Scientist: The target is a DUF2283 domain-containing protein, possibly just one domain of it. Where does our 75-residue minibinder sit?

Target sequence: MNSVRITYDSEGDTLYISFGQPRGGTGYQISDQILLRLEPAGCVPVGLTIFNFLHHINSGQGIELDDVDDDLATALASKPVSQFLRVRKHNGKLAAYLREPSLREAVST

Starting design: KRKKEIEQYDNLYDTAKDLAELLKNNPGMSPSKRKLLKKYFYSHIKRAKRLAKRVEGFGDIDFKKEIEALEKKIQ

Predicted complex (target, then binder):
């Protein structure tokens, strides 16, 4: 899948990012604000859902992640996801930072 | 135009489906986390229902069956 589609739902303040054609997958809640969808058989990301998107991007604060297994860690480091989430270790815990210029540009259209 | 609305429905439904599976498959989830995910789930269901009713040609019966199945899953 070659295209990335970004949709913002202003009613719910929820950002949806699709990596390719819409299709099924398994969703993993990696924090209270981030749902990462993977193909059923692997660690290939097919989508992201970011709840309370503008609230968090305007604050600029990192989103503390739950513990992630190896498959989730691989997906987070992959190019399609790392394009939108920068994951850093902060005080011994993983935190995700929204890559503001890419995501703000997508919702302004 | 209709393609954009179908994509929005798919976003809402796919997210609700993921939340329903998480709620069903994780009985040890903390009460506060379960409450949060239920809040997201029902918010997505409400918006999906509204969108399905608004857009003629969605095949309303099929969308209703899909949404009802998800609601039943988390009962």
């Amino acid at each position: 899948m070659n295209s990335v589609r970004i949709t913002y739902d202003s009613e719910g303040d929820t950002l949806y990012i699709s990596f390719g054609q819409p299709r099924g997958g398994t969703g993993y809640q990696i924090s209270d604000q981030i749902l990462l969808r993977l193909e059923p058989a692997g660690c290939v990301p097919v989508g992201l859902t970011i709840f309370n998107f503008l609230h968090h991007i305007n604050s600029g604060q990192g989103i503390e992640l739950d513990d992630v297994d190896d498959d989730l860690a691989t997906a987070l480091a992959s190019k399609p996801v790392s394009q939108f989430l920068r994951v850093r270790k902060h005080n011994g815990k993983l935190a995700a930072y929204l890559r503001e210029p890419s995501l703000r540009e997508a919702v302004s259209t | 135009k209709r393609k954009k609305e179908i994509e929005q429905y798919d976003n809402l439904y796919d997210t609700a489906k993921d939340l329903a599976e998480l709620l069903k498959n994780n009985p040890g989830m903390s009460p506060s986390k379960r409450k949060l995910l239920k809040k997201y789930f029902y918010s997505h269901i409400k918006r999906a229902k509204r969108l399905a009713k608004r857009v003629e040609g969605f095949g309303d019966i099929d969308f209703k069956k899909e949404i009802e199945a998800l609601e039943k899953k988390i009962q």

Colleague: It lies across several target strands and their loops. The strands offer Tyr16, Leu35 and Phe51 for packing, beside polar Gln29 and Thr49. Charged target residues include Arg5, Arg23, Arg37, Asp9, Glu11, Asp32 and Asp66. Nothing here is measured in a lab: the structures are computed, and each effect is judged from the predicted interface.

Scientist: The first trial is L37V, in the binder's second helix. What happens?

Colleague: It is predicted to bind worse. Binder Leu37 rests against target Gln29, while valine makes no lasting contact, probably because it is too short. The starting sequence remains the working design.

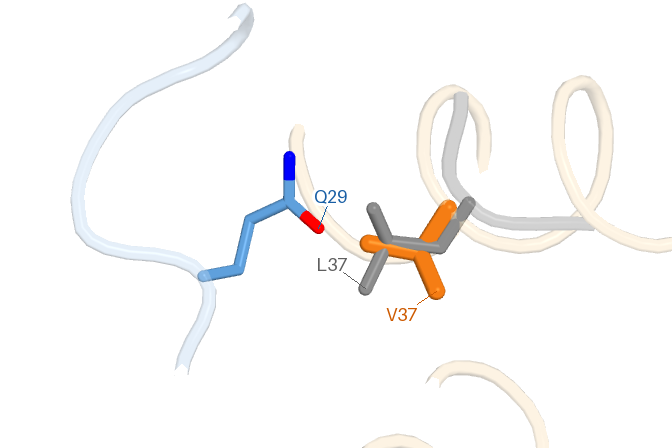
L37V beside target Gln29, with the old side chain gray, the new one orange and target residues blue. Only one of the repeated predictions is pictured each time, with dashes for its possible hydrogen bonds; some don't hold up in repeat predictions, and the text doesn't count them.

Scientist: What about L12M, in the first helix?

Colleague: The replacement is predicted to be harmless, with no real gain. Leucine only grazes target Asp9 and Tyr16, whereas flexible methionine settles against both. That contact apparently adds little, and Leu12 stays.

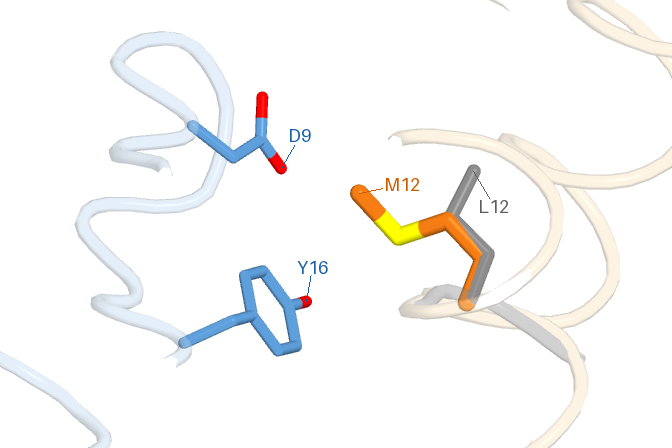
L12M with target Asp9 and Tyr16.

Scientist: And Y40R, in the second helix?

Colleague: It is predicted to bind better, and becomes the working design. Like tyrosine, arginine hydrogen-bonds to the backbone of target Asp32 and lies against Phe51, so these contacts don't explain the gain. A positive charge may suit the acidic neighborhood. Elsewhere, binder Asp10 and Asp14 gain contacts with target Pro22 and Arg23, respectively.

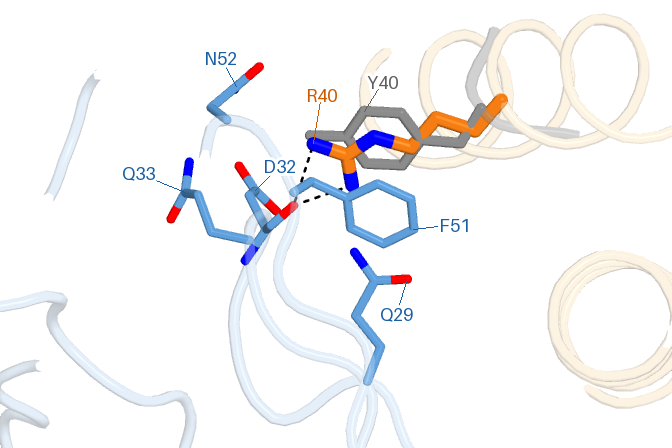
Y40R among target Gln29, Asp32, Gln33, Phe51 and Asn52.

Scientist: How does N11G fare, in the first helix?

Colleague: By the model, it is more likely to bind, so it is carried forward. Asparagine leans on target Tyr16, which glycine hardly reaches. However, binder Leu12 now packs against Tyr16, and Thr15 against target Thr49. Glycine usually costs helix stability, but removing the side chain may let this helix sit closer.

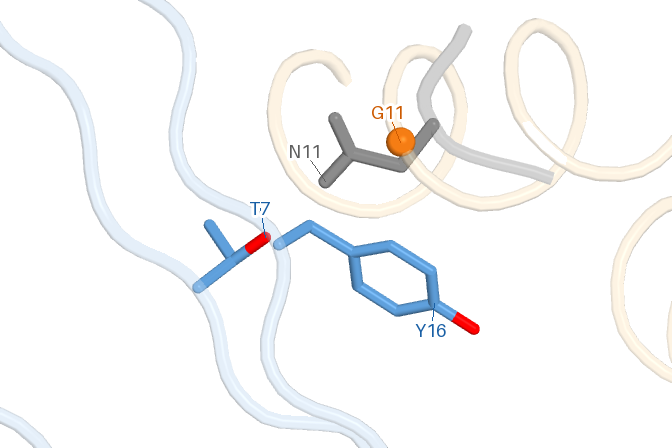
N11G with target Thr7 and Tyr16.

Scientist: What comes of L12M+L22F+K33R+L37N?

Colleague: The combination is predicted to be helpful, and all four replacements join the working design. Binder Met12 keeps leucine's contact with target Tyr16. Where Leu22 only brushed the surface, the broad Phe22 ring covers target Gly27, Tyr28, Gln29 and Leu35. Binder Arg33 retains lysine's salt bridges to target Asp32 and Asp66, and adds packing against Gln29 and Ser31. Binder Asn37 turns a glancing contact with Gln29 into a hydrogen bond. This trial cannot divide the credit among them.

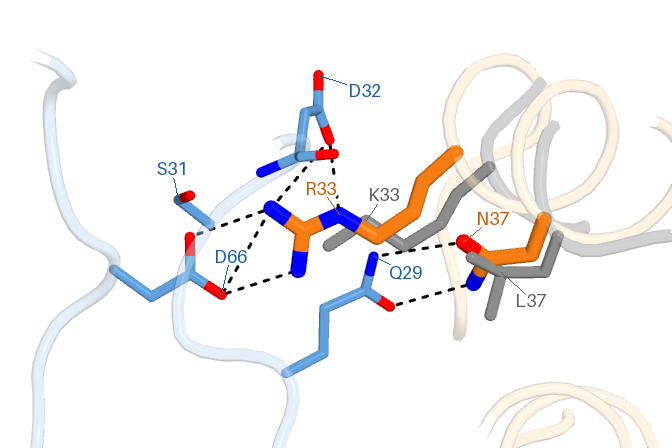
K33R and L37N with target Gln29, Ser31, Asp32 and Asp66.

Scientist: What does R33Y+R40G+H44M+R50K do to the second helix?

Colleague: It is predicted to bind far worse and is dropped. The model cannot place it confidently, so its contacts are unknown. Tyrosine lacks the charge that binder Arg33 pairs with target Asp32 and Asp66. Glycine removes the Arg40 side chain, which by now also hydrogen-bonds to target Gln33. Methionine is a poor substitute for binder His44's hydrogen bond to target Tyr16, though Lys50 keeps a charge suited to target Glu11. No single replacement can be blamed.

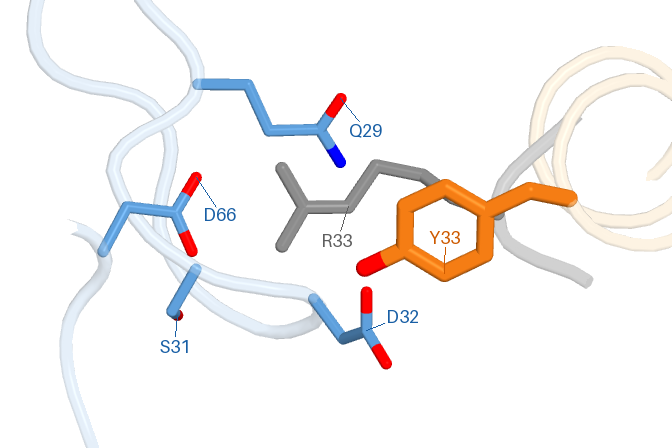
R33Y, laid onto the earlier design's pose, with target Gln29, Ser31, Asp32 and Asp66.

Scientist: How about Y13M, in the first helix?

Colleague: That is predicted to be harmful, so Tyr13 stays. Its ring lies against target Arg23, and methionine loses that contact. Binder Asp10 and Asp14 also lose contacts with Arg23, suggesting that the ring helps hold the arginine in place.

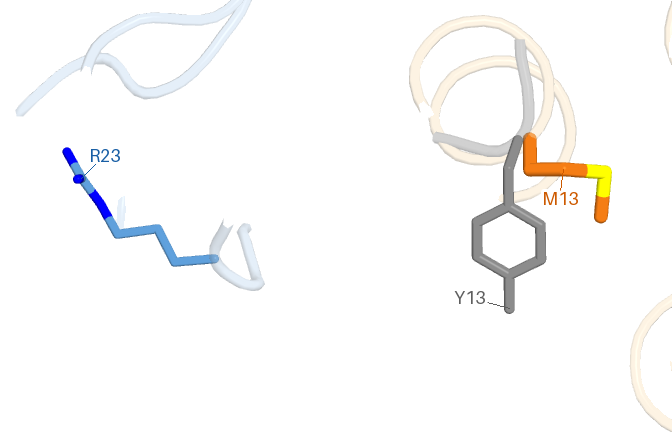
Y13M beside target Arg23.

Scientist: What if N37L restores the original leucine?

Colleague: It is less likely to bind, by the model. Leucine packs against target Gln29 but cannot form asparagine's hydrogen bond. This isolates one of the four earlier replacements and suggests that Gln29 favors a polar partner here. Asn37 stays.

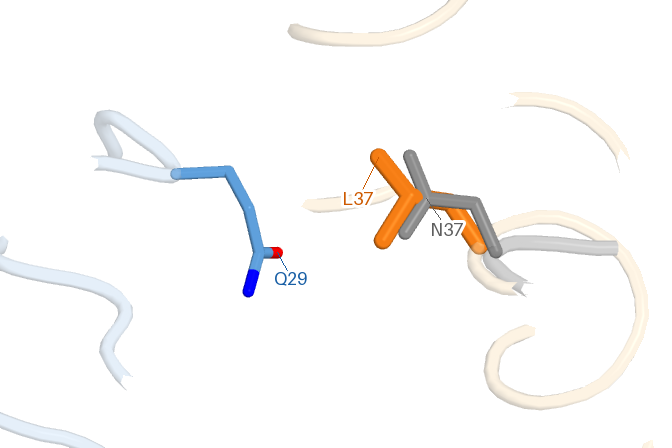
N37L beside target Gln29.

Scientist: How does D10E+Y13W+L19K+E66D turn out?

Colleague: It is predicted to bind far worse and is set aside. Binder Asp10 and Glu66, the latter in the third helix, form salt bridges with target Arg23, alongside Tyr13's packing. Glu10 merely skims target Pro22, and neither Trp13 nor Asp66 holds a contact, so keeping the charge or an aromatic ring does not ensure a fit. Binder Lys19, unlike the loosely touching leucine, hydrogen-bonds to target Gln29 and packs against Phe51. Binder Asp14 also loses its salt bridge to target Arg37. Disruption around Arg23 is a plausible cause, though not an isolated one.

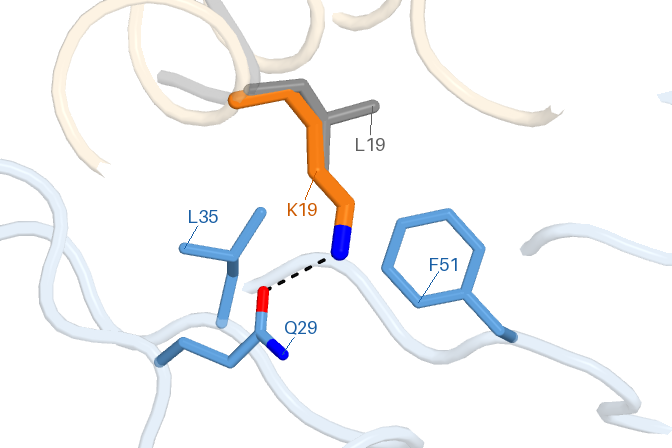
L19K with target Gln29, Leu35 and Phe51.

Scientist: And E66W on its own?

Colleague: The variant is predicted to bind worse, so the binder keeps Glu66. Tryptophan gives up the salt bridge to target Arg23 and finds no other partner. Binder Asp10 and Tyr13 lose Arg23 too, as though these side chains hold it cooperatively.

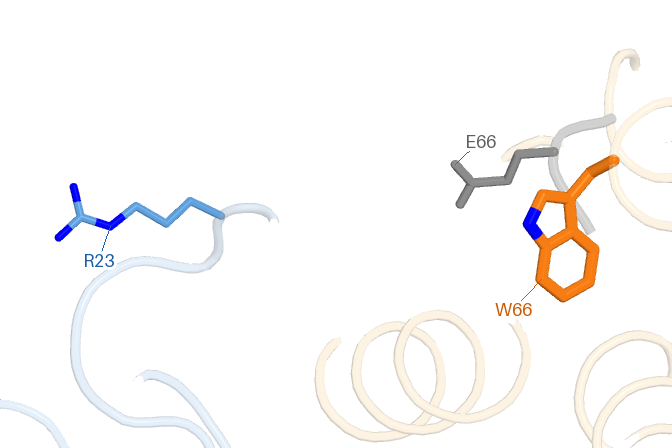
E66W near target Arg23.

Scientist: What about E7L, early in the first helix?

Colleague: It is predicted to bind about as well, and is not kept. In the working design, Glu7 packs against target Arg5 without the salt bridge it had at the start. Leucine preserves the packing and also reaches target Thr7, so the charge seems dispensable.

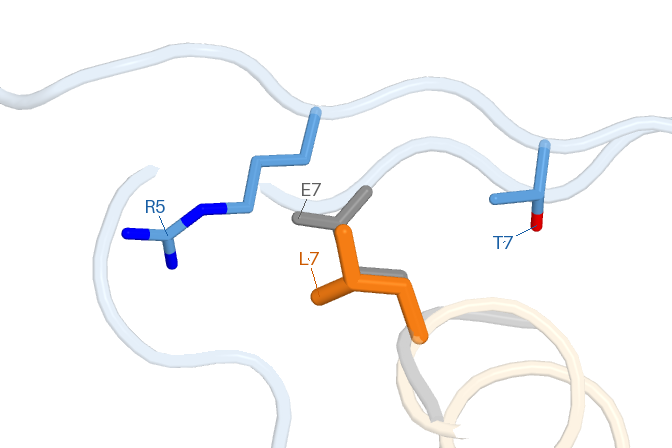
E7L with target Arg5 and Thr7.

Scientist: What is the result of Y9N+F22M+R33Y+R40L?

Colleague: By the model, it is far less likely to bind, and it is discarded. There is no reliable placement to inspect. Binder Tyr9 only grazed target Arg23, but Phe22 supplied broad packing, and Arg33 and Arg40 made polar contacts around target Asp32. Losing the ring and both charges could explain the decline, though their shares are unknown.

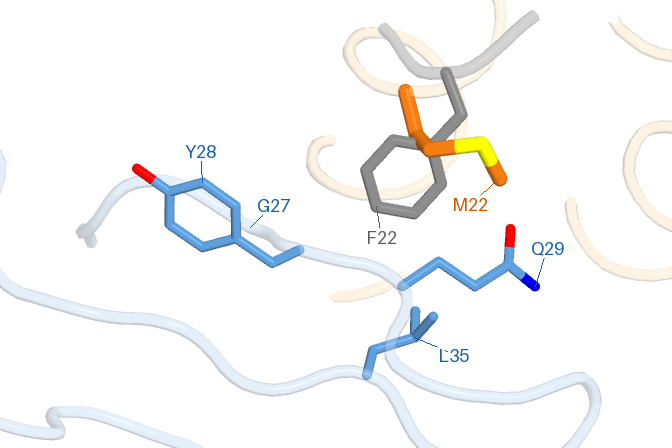
F22M, laid onto the earlier design's pose, with target Gly27, Tyr28, Gln29 and Leu35.

Scientist: Does K73L, in the third helix, change anything?

Colleague: It is predicted to be neutral, and Lys73 remains. Neither side chain makes steady contact with the target. Some first-helix contacts shift around target Arg23 with no apparent net effect.

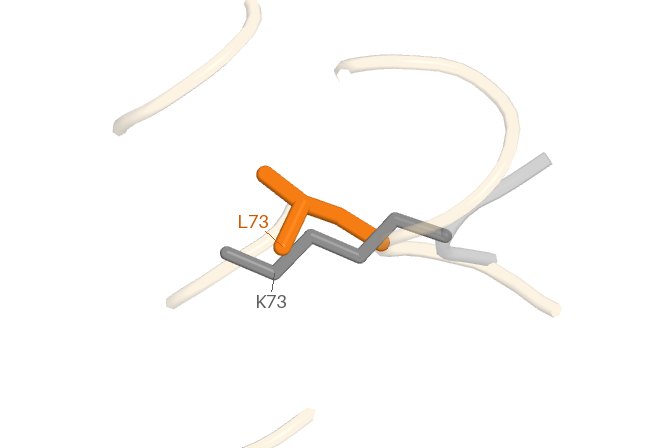
K73L, with no target residue close enough to be drawn.

Scientist: What about reversing a charge with E7R?

Colleague: That is predicted to be harmless, without being helpful, so Glu7 stays. Arginine still lies against target Arg5 despite their like charges. Acidic, nonpolar and basic side chains all fare similarly here.

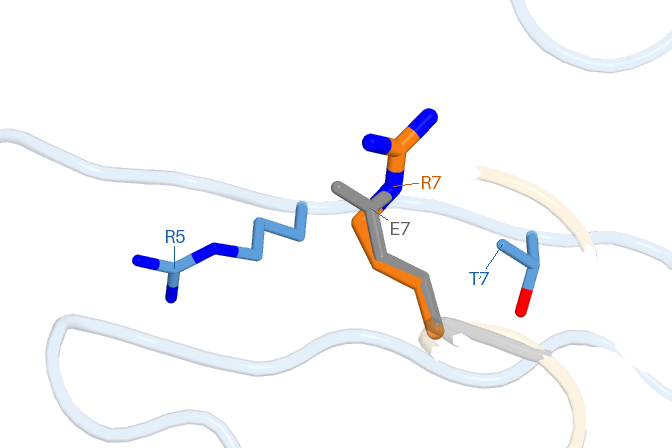
E7R with target Arg5 and Thr7.

Scientist: How does Q8K+D10N+Y13I+R50K do?

Colleague: It is predicted to bind worse and is not adopted. Binder Lys8 keeps glutamine's packing against target Thr7 and Asp9, and Lys50 keeps the salt bridge to target Glu11. But binder Asn10 and Ile13 both lose Arg23, and Asp14 loses its salt bridge to target Arg37. The loss of Tyr13 is a reasonable suspect given Y13M, although this trial doesn't single it out.

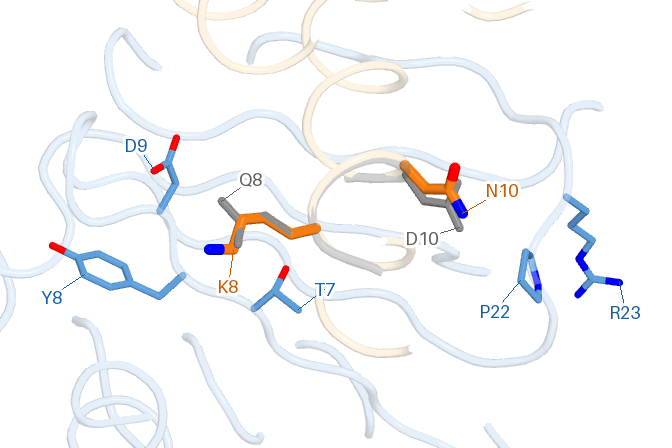
Q8K and D10N with target Thr7, Tyr8, Asp9, Pro22 and Arg23.

Scientist: And D10I+D18E+N37L+R40L?

Colleague: The set is predicted to be very harmful, leaving the working design unchanged. Binder Glu18 keeps aspartate's salt bridge to target Arg37 and extends to Gly27 and Leu35. However, Ile10 loses target Arg23, while Leu37 and Leu40 pack against target Gln29 and Phe51 without the former hydrogen bonds. Packing seems unable to make up for those polar contacts, though only N37L has a trial of its own.

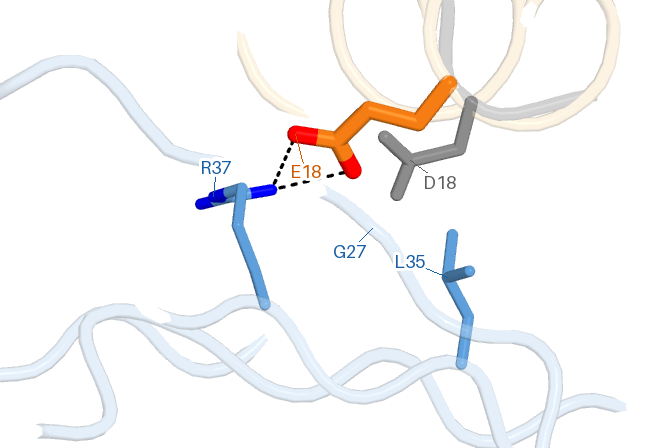
D18E with target Gly27, Leu35 and Arg37.

Scientist: What does D10N do alone?

Colleague: It is predicted to bind about the same, so Asp10 is retained. Asparagine still packs against target Arg23 and exchanges the salt bridge for a hydrogen bond. With binder Tyr13 and Glu66 present, a neutral polar group appears sufficient.

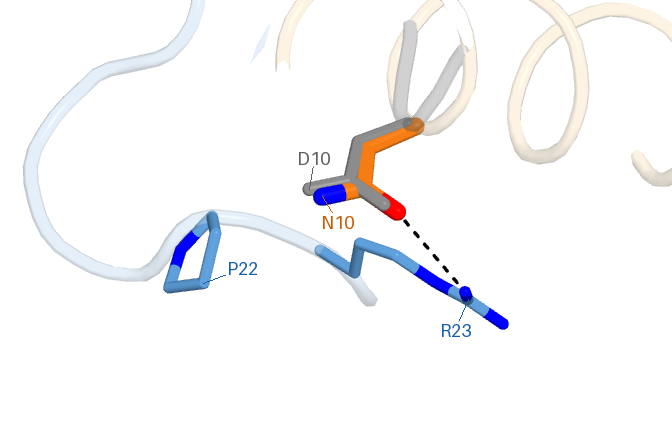
D10N with target Pro22 and Arg23.

Scientist: Which design is best overall?

Colleague: The one carrying N11G+L12M+L22F+K33R+L37N+Y40R. It is predicted to bind far better than the start, with a confidently modelled interface.

Final design: KRKKEIEQYDGMYDTAKDLAEFLKNNPGMSPSRRKLNKKRFYSHIKRAKRLAKRVEGFGDIDFKKEIEALEKKIQ

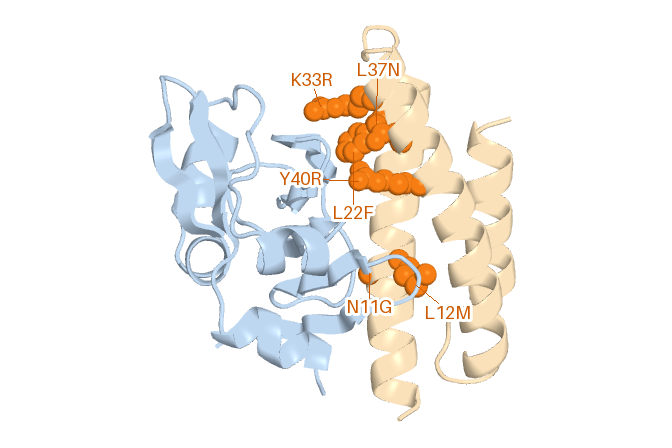
The final complex, with the target pale blue, the binder pale orange and side chains that differ from the start as orange spheres.

Scientist: So what does this target want from a binder?

Colleague: The predictions favor polar partners around a patch of close packing. On the binder's second helix, that means Asn37 hydrogen-bonding to target Gln29 and Arg40 reaching Asp32, Gln33 and Phe51. Around target Arg23, they favor binder Tyr13's ring, Glu66's charge and a short polar residue at position 10. At binder position 11, glycine is preferred to asparagine, apparently leaving room beside target Tyr16.

Other contacts have less direct support. Binder Phe22 covers the strand around target Tyr28, Arg33 pairs with target Asp32 and Asp66, and Thr15 and His44 hydrogen-bond to target Thr49 and Tyr16, respectively. Binder Asp14 and Asp18 meet target Arg37, while Arg47 and Arg50 meet target Asp9 and Glu11.

Binder positions 7, 12 and 73 tolerate the replacements tried. The predictions argue against nonpolar side chains at binder position 37, disturbing the Tyr13 and Glu66 pair, or removing several of the second helix's polar contacts together.